# Shaping a minibinder for a bacterial beta-lactamase hydrolase-like protein

The starting design is a 63-residue minibinder in which a helix leads into strands, and it has no reliably predicted position on its target, a bacterial beta-lactamase hydrolase-like protein. Every structure here, and every verdict on whether binding rises, falls or holds, is computed rather than measured.

Target sequence: MSAPNVRGFFDPVTATWTYVVWSATDAQKRCAIIDSVLDFDLHACRTSTVSADAVIDFVRQQGFVVEWILETHIHADHVTAASYIKEKMGGKIAISKHMLDIISTWTPIFQTQEDTPADGSAFDHLFENDEEFTIADMPAKIIHTPGHTPADTTYIVGNAAFVGDTIFLPDVGSGRCDFPGGSAEDSYDSSRKLFALPDDLRIYVGHDYPPEGVRGPQCMATVGEQKTANVRLNLQVGKAEFVAKRKADDNGKAVPPLILPSLQANMRTGKFGKAVNGLQFVKLPLNRM

Starting binder: DDDDDDDDDDREEYEKRAEELLKKTKDYYDVITEGDGTIEYFDKKGNLVLKLNEDTLEIKVYK

Structure prediction before any mutation:
């Protein structure tokens, strides 16, 4: 099994982990970037590129060629930097084909059908379930891991899995399932797909919420550690118990602060739609959240 | 065989020290993990601040 090198970048504003993934042996020095962040100040309605530029600077310092710009799902909590990174570095922006369900759900709510292609053609590639591909010289594949959203996917390359919000670190548990199309039942089943992987396989999470006063942000735990210690999903927890707790905890939960700019832009790879007289806008649908 | 207790003590001490350092390093945000057991932690400015190896039990602290 190949052992990719992984650099994680933590955004303390959104608690998001962004990853750069590469091979020590690839003569072409190709890399993948997973779940990048475009900084967004909601009150000022301003973007900045500080988080994305840190990733780009690392890639340039290493002499990497960006092959893939991957999304584990359509994020509700942060704006992707995928289009910005492609503009600066090249690469192919890709996501699961199941993101088409997200477009169908959300573009009527935002009234963004005019500049959000319904066929997902804003992305360079839409993965089929279980599709095999490569990252650099390494075999890679995706698996469908829904629950947090109907479109969540896990990227597997060598001994690493990039699971987005399907599961969190053992002392945090798992992601919410109360967005449209989310399913606590599917989330449990998806965790069991991950637990069927080798015990020493490294799971890289999409977010981390360190318990206050206990530790700083971390990004990785093995499959074995998740199976024994995940506070919500360990092997001692049955499906009915997980589902009941997940639904109870999700009840009345506030939407993420950046949900409106994030969903609109992320269905377009991080673009805010066509400019009107040189100006760009985020739509604020009233009474729909 | 007689060195088994020393090996357990070394790992226990490594784990205790690593845990203390990770608690103190609340501002590190970036990490590199490698196939050889190396884990590197960086601050917001990209400076290496902590290097661990889970296989050799080595710990290096940087300023």
């Amino acid at each position: 099994m190949s052992a990719p090198n992984v650099r994680g970048f933590f955004d303390p504003v959104t608690a998001t982990w962004t990853y750069v993934v590469w091979s020590a042996t690839d003569a072409q020095k190709r890399c993948a970037i997973i779940d990048s962040v475009l900084d967004f100040d909601l009150h000022a309605c301003r973007t900045s590129t500080v988080s994305a530029d840190a990733v780009i600077d690392f890639v340039r310092q290493q002499g990497f060629v960006v092959e893939w710009i991957l999304e584990t799902h359509i994020h509700a909590d942060h704006v992707t930097a995928a289009s910005y990174i492609k503009e600066k570095m090249g690469g192919k922006i890709a996501i699961s084909k199941h993101m088409l369900d997200i477009i169908s759900t959300w573009t009527p709510i935002f009234q963004t059908q005019e500049d959000t292609p319904a066929d997902g053609s804003a992305f360079d590639h839409l993965f089929e379930n279980d599709e095999e591909f490569t990252i650099a010289d390494m075999p890679a594949k995706i698996i469908h891991t829904p629950g947090h959203t109907p479109a969540d996917t896990t990227y597997i390359v060598g001994n690493a899995a990039f699971v987005g919000d399907t599961i969190f670190l053992p002392d945090v548990g798992s992601g919410r399932c109360d967005f449209p199309g989310g399913s606590a039942e599917d989330s449990y089943d998806s965790s069991r797909k991950l637990f069927a992987l080798p015990d020493d396989l490294r799971i890289y999470v999409g977010h981390d919420y360190p318990p206050e006063g206990v530790r700083g942000p971390q990004c990785m735990a093995t499959v074995g550690e998740q199976k024994t210690a995940n506070v919500r999903l360990n092997l001692q927890v049955g499906k009915a118990e997980f589902v009941a707790k997940r639904k109870a905890d999700d009840n009345g939960k506030a939407v993420p602060p950046l949900i409106l700019p994030s969903l609109q832009a992320n269905m377009r790879t991080g673009k805010f739609g066509k400019a009107v007289n040189g100006l760009q806008f985020v739509k604020l649908p009233l009474n729909r959240m | 065989d007689d060195d088994d207790d020393d090996d357990d003590d070394d790992r226990e001490e490594y784990e205790k020290r690593a845990e203390e350092l990770l608690k103190k390093t609340k501002d590190y945000y970036d990490v590199i993990t490698e196939g050889d057991g190396t884990i590197e932690y960086f601050d917001k400015k990209g400076n290496l601040v902590l290097k661990l190896n889970e296989d050799t039990l080595e710990i290096k602290v940087y300023k």

Each round mutates the best binder so far, called the reference, and is judged against it.

## Round 1: V31F

V31 lies in the binder's first strand and, with the binder unplaced, has no known partners. How would you sum up the effect of V31F on binding?

Predicted binding is reduced. The variant also fails to settle on the target, so no contacts explain the drop. The starting design remains the reference.

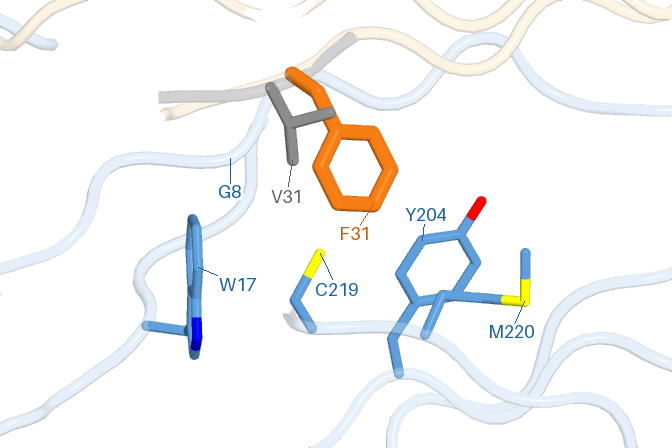
V31F, with the old side chain in gray, the new one in orange, and target residues G8, W17, Y204, C219 and M220 in blue. In every panel, a dashed line is a polar contact in that particular model; the text counts only contacts that most of the models share.

## Round 2: Y29R, V31I and I32A

Binder residues Y29, V31 and I32, all in the first strand, have no dependable contacts. Are Y29R, V31I and I32A together bad news for binding?

No, the prediction is very good news, and the binder now takes a definite position. Its R29 hydrogen-bonds to the backbone of target F10 and rests against P12. Binder I31 pairs backbone to backbone with target G8 and nestles against W17, Q218 and C219, while binder A32 meets target R7.

The binder's strand appears to run along a target strand, with isoleucine supplying nonpolar contact and the small alanine perhaps allowing a close approach. No single mutation can take the credit, and all three are carried forward.

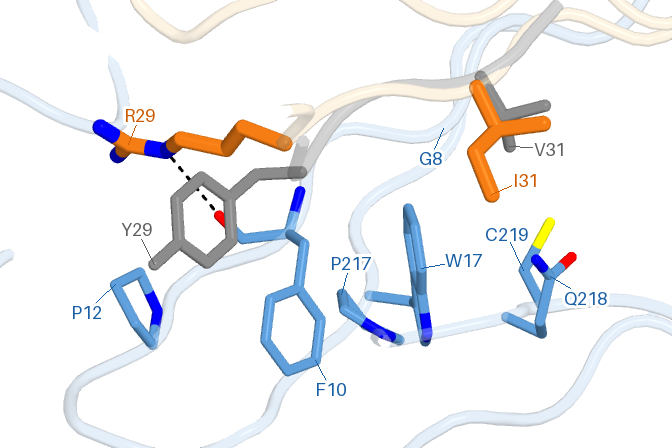
V31I and Y29R with target residues G8, F10, P12, W17, P217, Q218 and C219.

## Round 3: T33V

In the same strand, binder T33 pairs with the backbone of target V6, leans on R202 and hydrogen-bonds to Y204. Would T33V make the binder better?

Probably, yes: modelled binding improves. V33 keeps the backbone pairing and the contact with target R202, and now packs against Y204. Binder R29 also comes to rest on target F10.

Valine has nearly the shape of threonine, with a methyl in place of the hydroxyl, so this spot seems to prefer nonpolar packing to a hydrogen bond. T33V joins the reference.

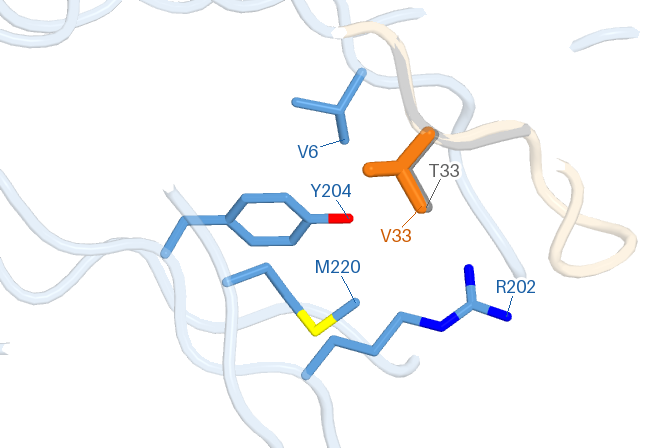
T33V with target residues V6, R202, Y204 and M220.

## Round 4: I31F, I39F and F42L

Binder I31 pairs with target G8 and touches W17, Q218 and C219. In the binder's second strand, I39 grazes target M220 and F42 lies against target R7. What is the binding consequence of I31F, I39F and F42L?

Computed binding is greatly reduced, and the binder can no longer be placed with confidence. Phenylalanine at position 31 also fares poorly in round 1, so its ring may be too bulky there, but either of the other mutations could contribute. None is kept.

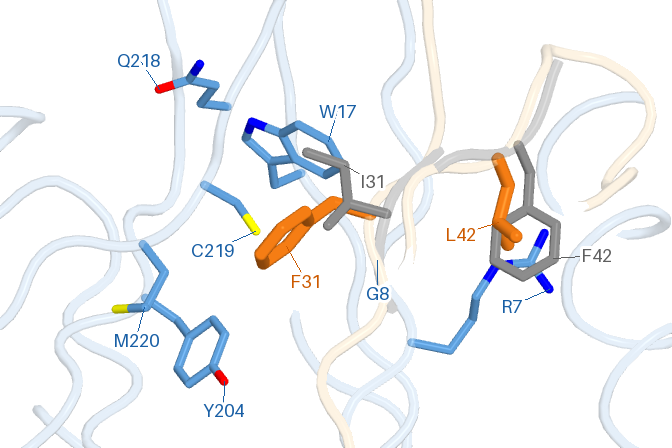
I31F and F42L with target residues R7, G8, W17, Y204, Q218, C219 and M220.

## Round 5: D30Q

D30, in the binder's first strand, forms a salt bridge with target R7, touches F9 and hydrogen-bonds to the backbone of F10. Is D30Q bad news for binding?

No, it is predicted to be neither good nor bad. Q30 hydrogen-bonds to target R7 and still touches F9. Binder R29 stops packing against target F10 but pairs with its backbone. The new hydrogen bonds may offset what is lost, and the negative charge looks dispensable. The reference keeps D30.

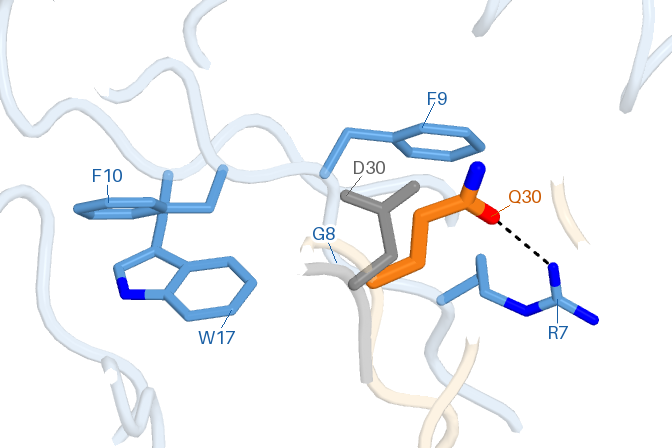
D30Q with target residues R7, G8, F9, F10 and W17.

## Round 6: D36A

D36 sits in the loop between the binder's first two strands and only brushes target R202. Would D36A improve the binder?

Probably not; predicted binding looks far worse, and the binder loses its defined position. So faint a contact hardly explains so large a loss. Aspartate often stabilises turns, so it may help hold the strands in shape, or its charge may favor the nearby target arginine. D36 stays.

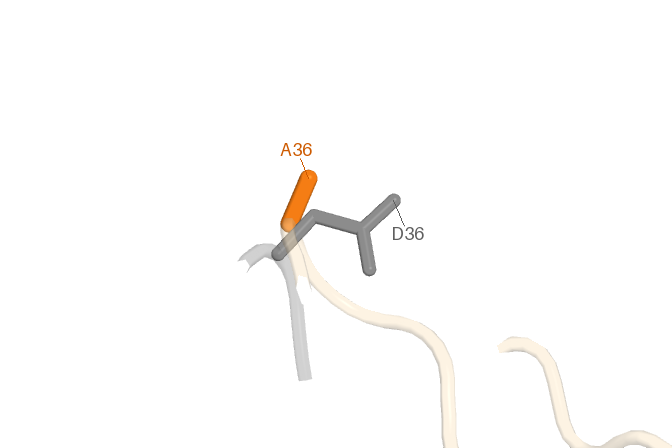
D36A laid onto the earlier design's pose, with no target residue close enough to be drawn.

## Round 7: Y28V, D36V and G37N

Binder Y28, in the loop before the first strand, lies against target G216 and P217 and hydrogen-bonds to Q218 and the P217 backbone. Binder D36 and G37, the latter opening the second strand, just reach target R202. In brief, what do Y28V, D36V and G37N do to binding?

They sharply reduce predicted binding and leave no trustworthy placement. Given round 6, losing D36 might be enough, though removing the tyrosine or the flexible glycine could add to the harm. All three are discarded.

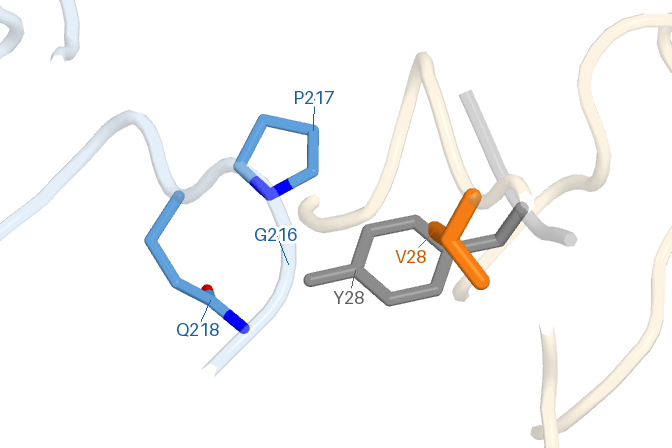
Y28V laid onto the earlier design's pose, with target residues G216, P217 and Q218.

## Round 8: Y28S

Binder Y28 offers both packing and hydrogen bonds to the target loop from G216 to Q218. Is Y28S, made alone, bad news for binding?

Yes, the prediction is bad news. S28 makes only glancing contact with target F10 and P217, and binder R29 no longer packs against F10. Serine has a hydroxyl too, but it probably lacks the reach and broad surface with which tyrosine engages this loop. Y28 is retained.

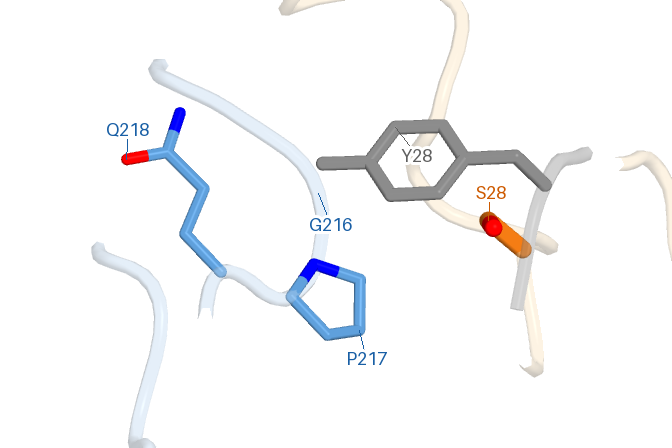
Y28S with target residues G216, P217 and Q218.

## Round 9: A32V

A32, midway along the binder's first strand, sits against target R7. Would A32V make a better binder?

Probably not; computed binding looks far worse. V32 still touches target R7, but other contacts give way. Binder R29 loses its packing with target F10, binder D30 its hydrogen bond to the F10 backbone, and binder F42 its contact with R7.

Valine usually suits strands, so the likely trouble is space: its extra methyl groups may push neighbouring parts of the interface apart. A32 stays.

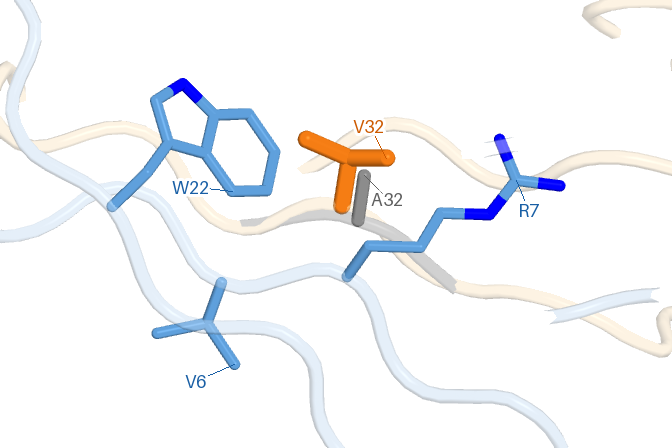
A32V with target residues V6, R7 and W22.

## Round 10: E34Y

E34, at the end of the binder's first strand, hydrogen-bonds through its backbone to target R202. How would you summarise the effect of E34Y on binding?

Predicted binding is enhanced. Y34 keeps that backbone bond and lays its side chain against target N5 and W22. The ring probably covers surface that glutamate leaves unused, which seems to outweigh the loss of a hydrogen bond between binder Y41 and target Q218. E34Y enters the reference.

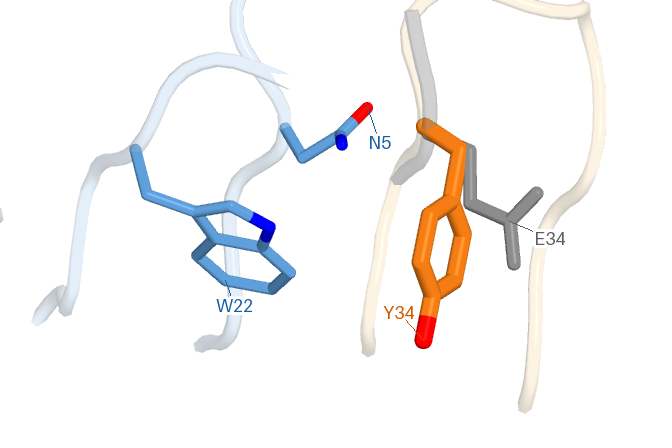
E34Y with target residues N5 and W22.

## Round 11: D10R

D10 lies in the binder's helix and makes no lasting contact with the target. Does D10R spell bad news for binding?

No, the computed effect is neither good nor bad. Binder R10 finds no steady partner either, which is presumably why even a reversal of charge matters little. The reference is unchanged.

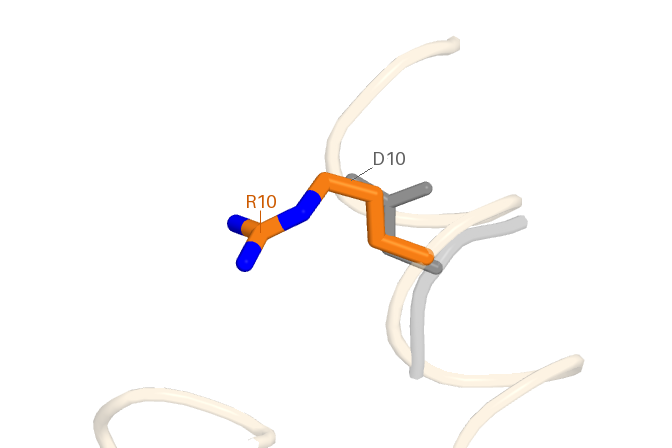
D10R, with no target residue near enough to be drawn.

## Round 12: K26Q

K26, in the loop after the binder's helix, hydrogen-bonds to the backbone of target G213. Would K26Q make the binder better?

Probably not; modelled binding looks unchanged. Q26 gives up that bond and rests against target R215 instead. Both are probably minor contacts at the rim of the interface. The reference keeps K26.

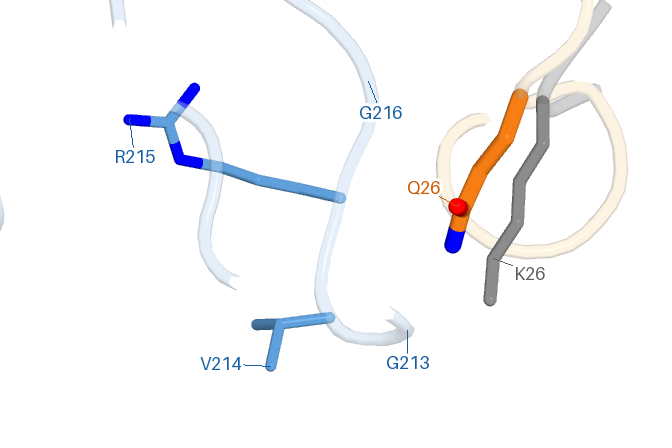
K26Q with target residues G213, V214, R215 and G216.

## Round 13: D7Y, E19K and K26Q

The binder's helix residues D7 and E19 have no persistent target partners, while its K26 bonds to the backbone of target G213. What is the combined binding consequence of D7Y, E19K and K26Q?

Predicted binding is essentially unaltered. None of the new side chains holds on to the target, although binder Y41 regains its hydrogen bond to target Q218. The result supports the idea that position 26 contributes little. These mutations are not carried forward.

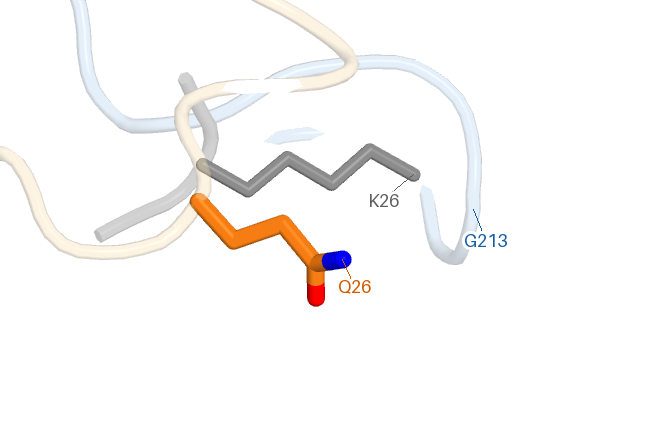
K26Q with target residue G213.

## Round 14: E19K

Binder E19, in the helix, does not steadily touch the target. Is E19K by itself bad news for binding?

No, it is expected to be neither good nor bad. K19 also stays out of steady contact. The bond from binder Y41 to target Q218 reappears, again without a gain, which suggests that it counts for little. The reference stands.

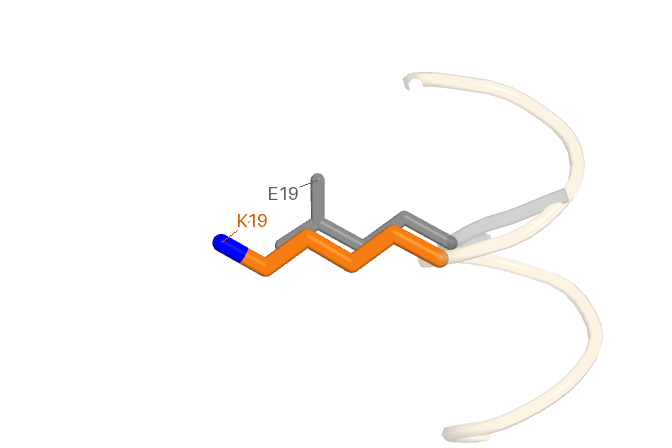
E19K, with no target residue near enough to be drawn.

## What this target wants from a binder

The best design overall comes from round 10 and carries Y29R, V31I, I32A, T33V and E34Y. It is predicted to bind far better than the start, with a confidently modelled interface.

Final binder: DDDDDDDDDDREEYEKRAEELLKKTKDYRDIAVYGDGTIEYFDKKGNLVLKLNEDTLEIKVYK

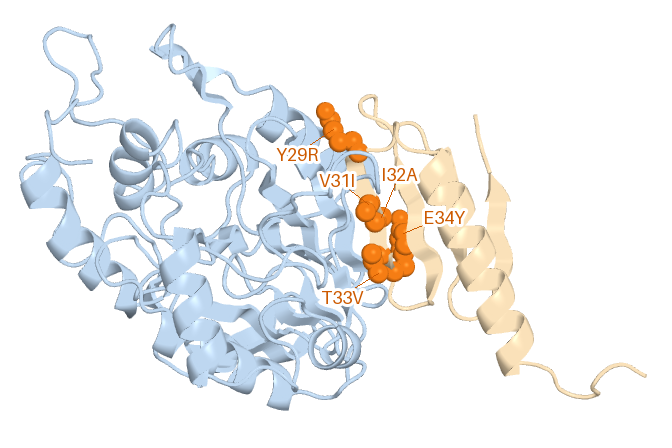
The whole final complex, with the target in pale blue, the binder in pale orange, and side chains that differ from the start as orange spheres.

The predictions favor a binder strand that pairs its backbone with target G8 and V6 through positions 31 and 33. Branched nonpolar side chains suit both: isoleucine at 31 against target W17, Q218 and C219, and valine at 33 against target Y204. Between them, position 32 does best with a small alanine beside target R7.

Tyrosines are favored at both ends of the strand, with binder Y28 on the target loop from G216 to Q218 and binder Y34 on target N5 and W22. Binder R29 covers target F10 and P12, and binder F42 meets target R7, though neither is tested alone. Position 30, against target F9, accepts aspartate or glutamine.

The predictions argue against phenylalanine at binder position 31, extra bulk at 32, a short side chain at 28, and replacing D36 with a nonpolar residue, despite its slight contact. The mutations tried in the helix and at position 26 leave expected binding about where it is.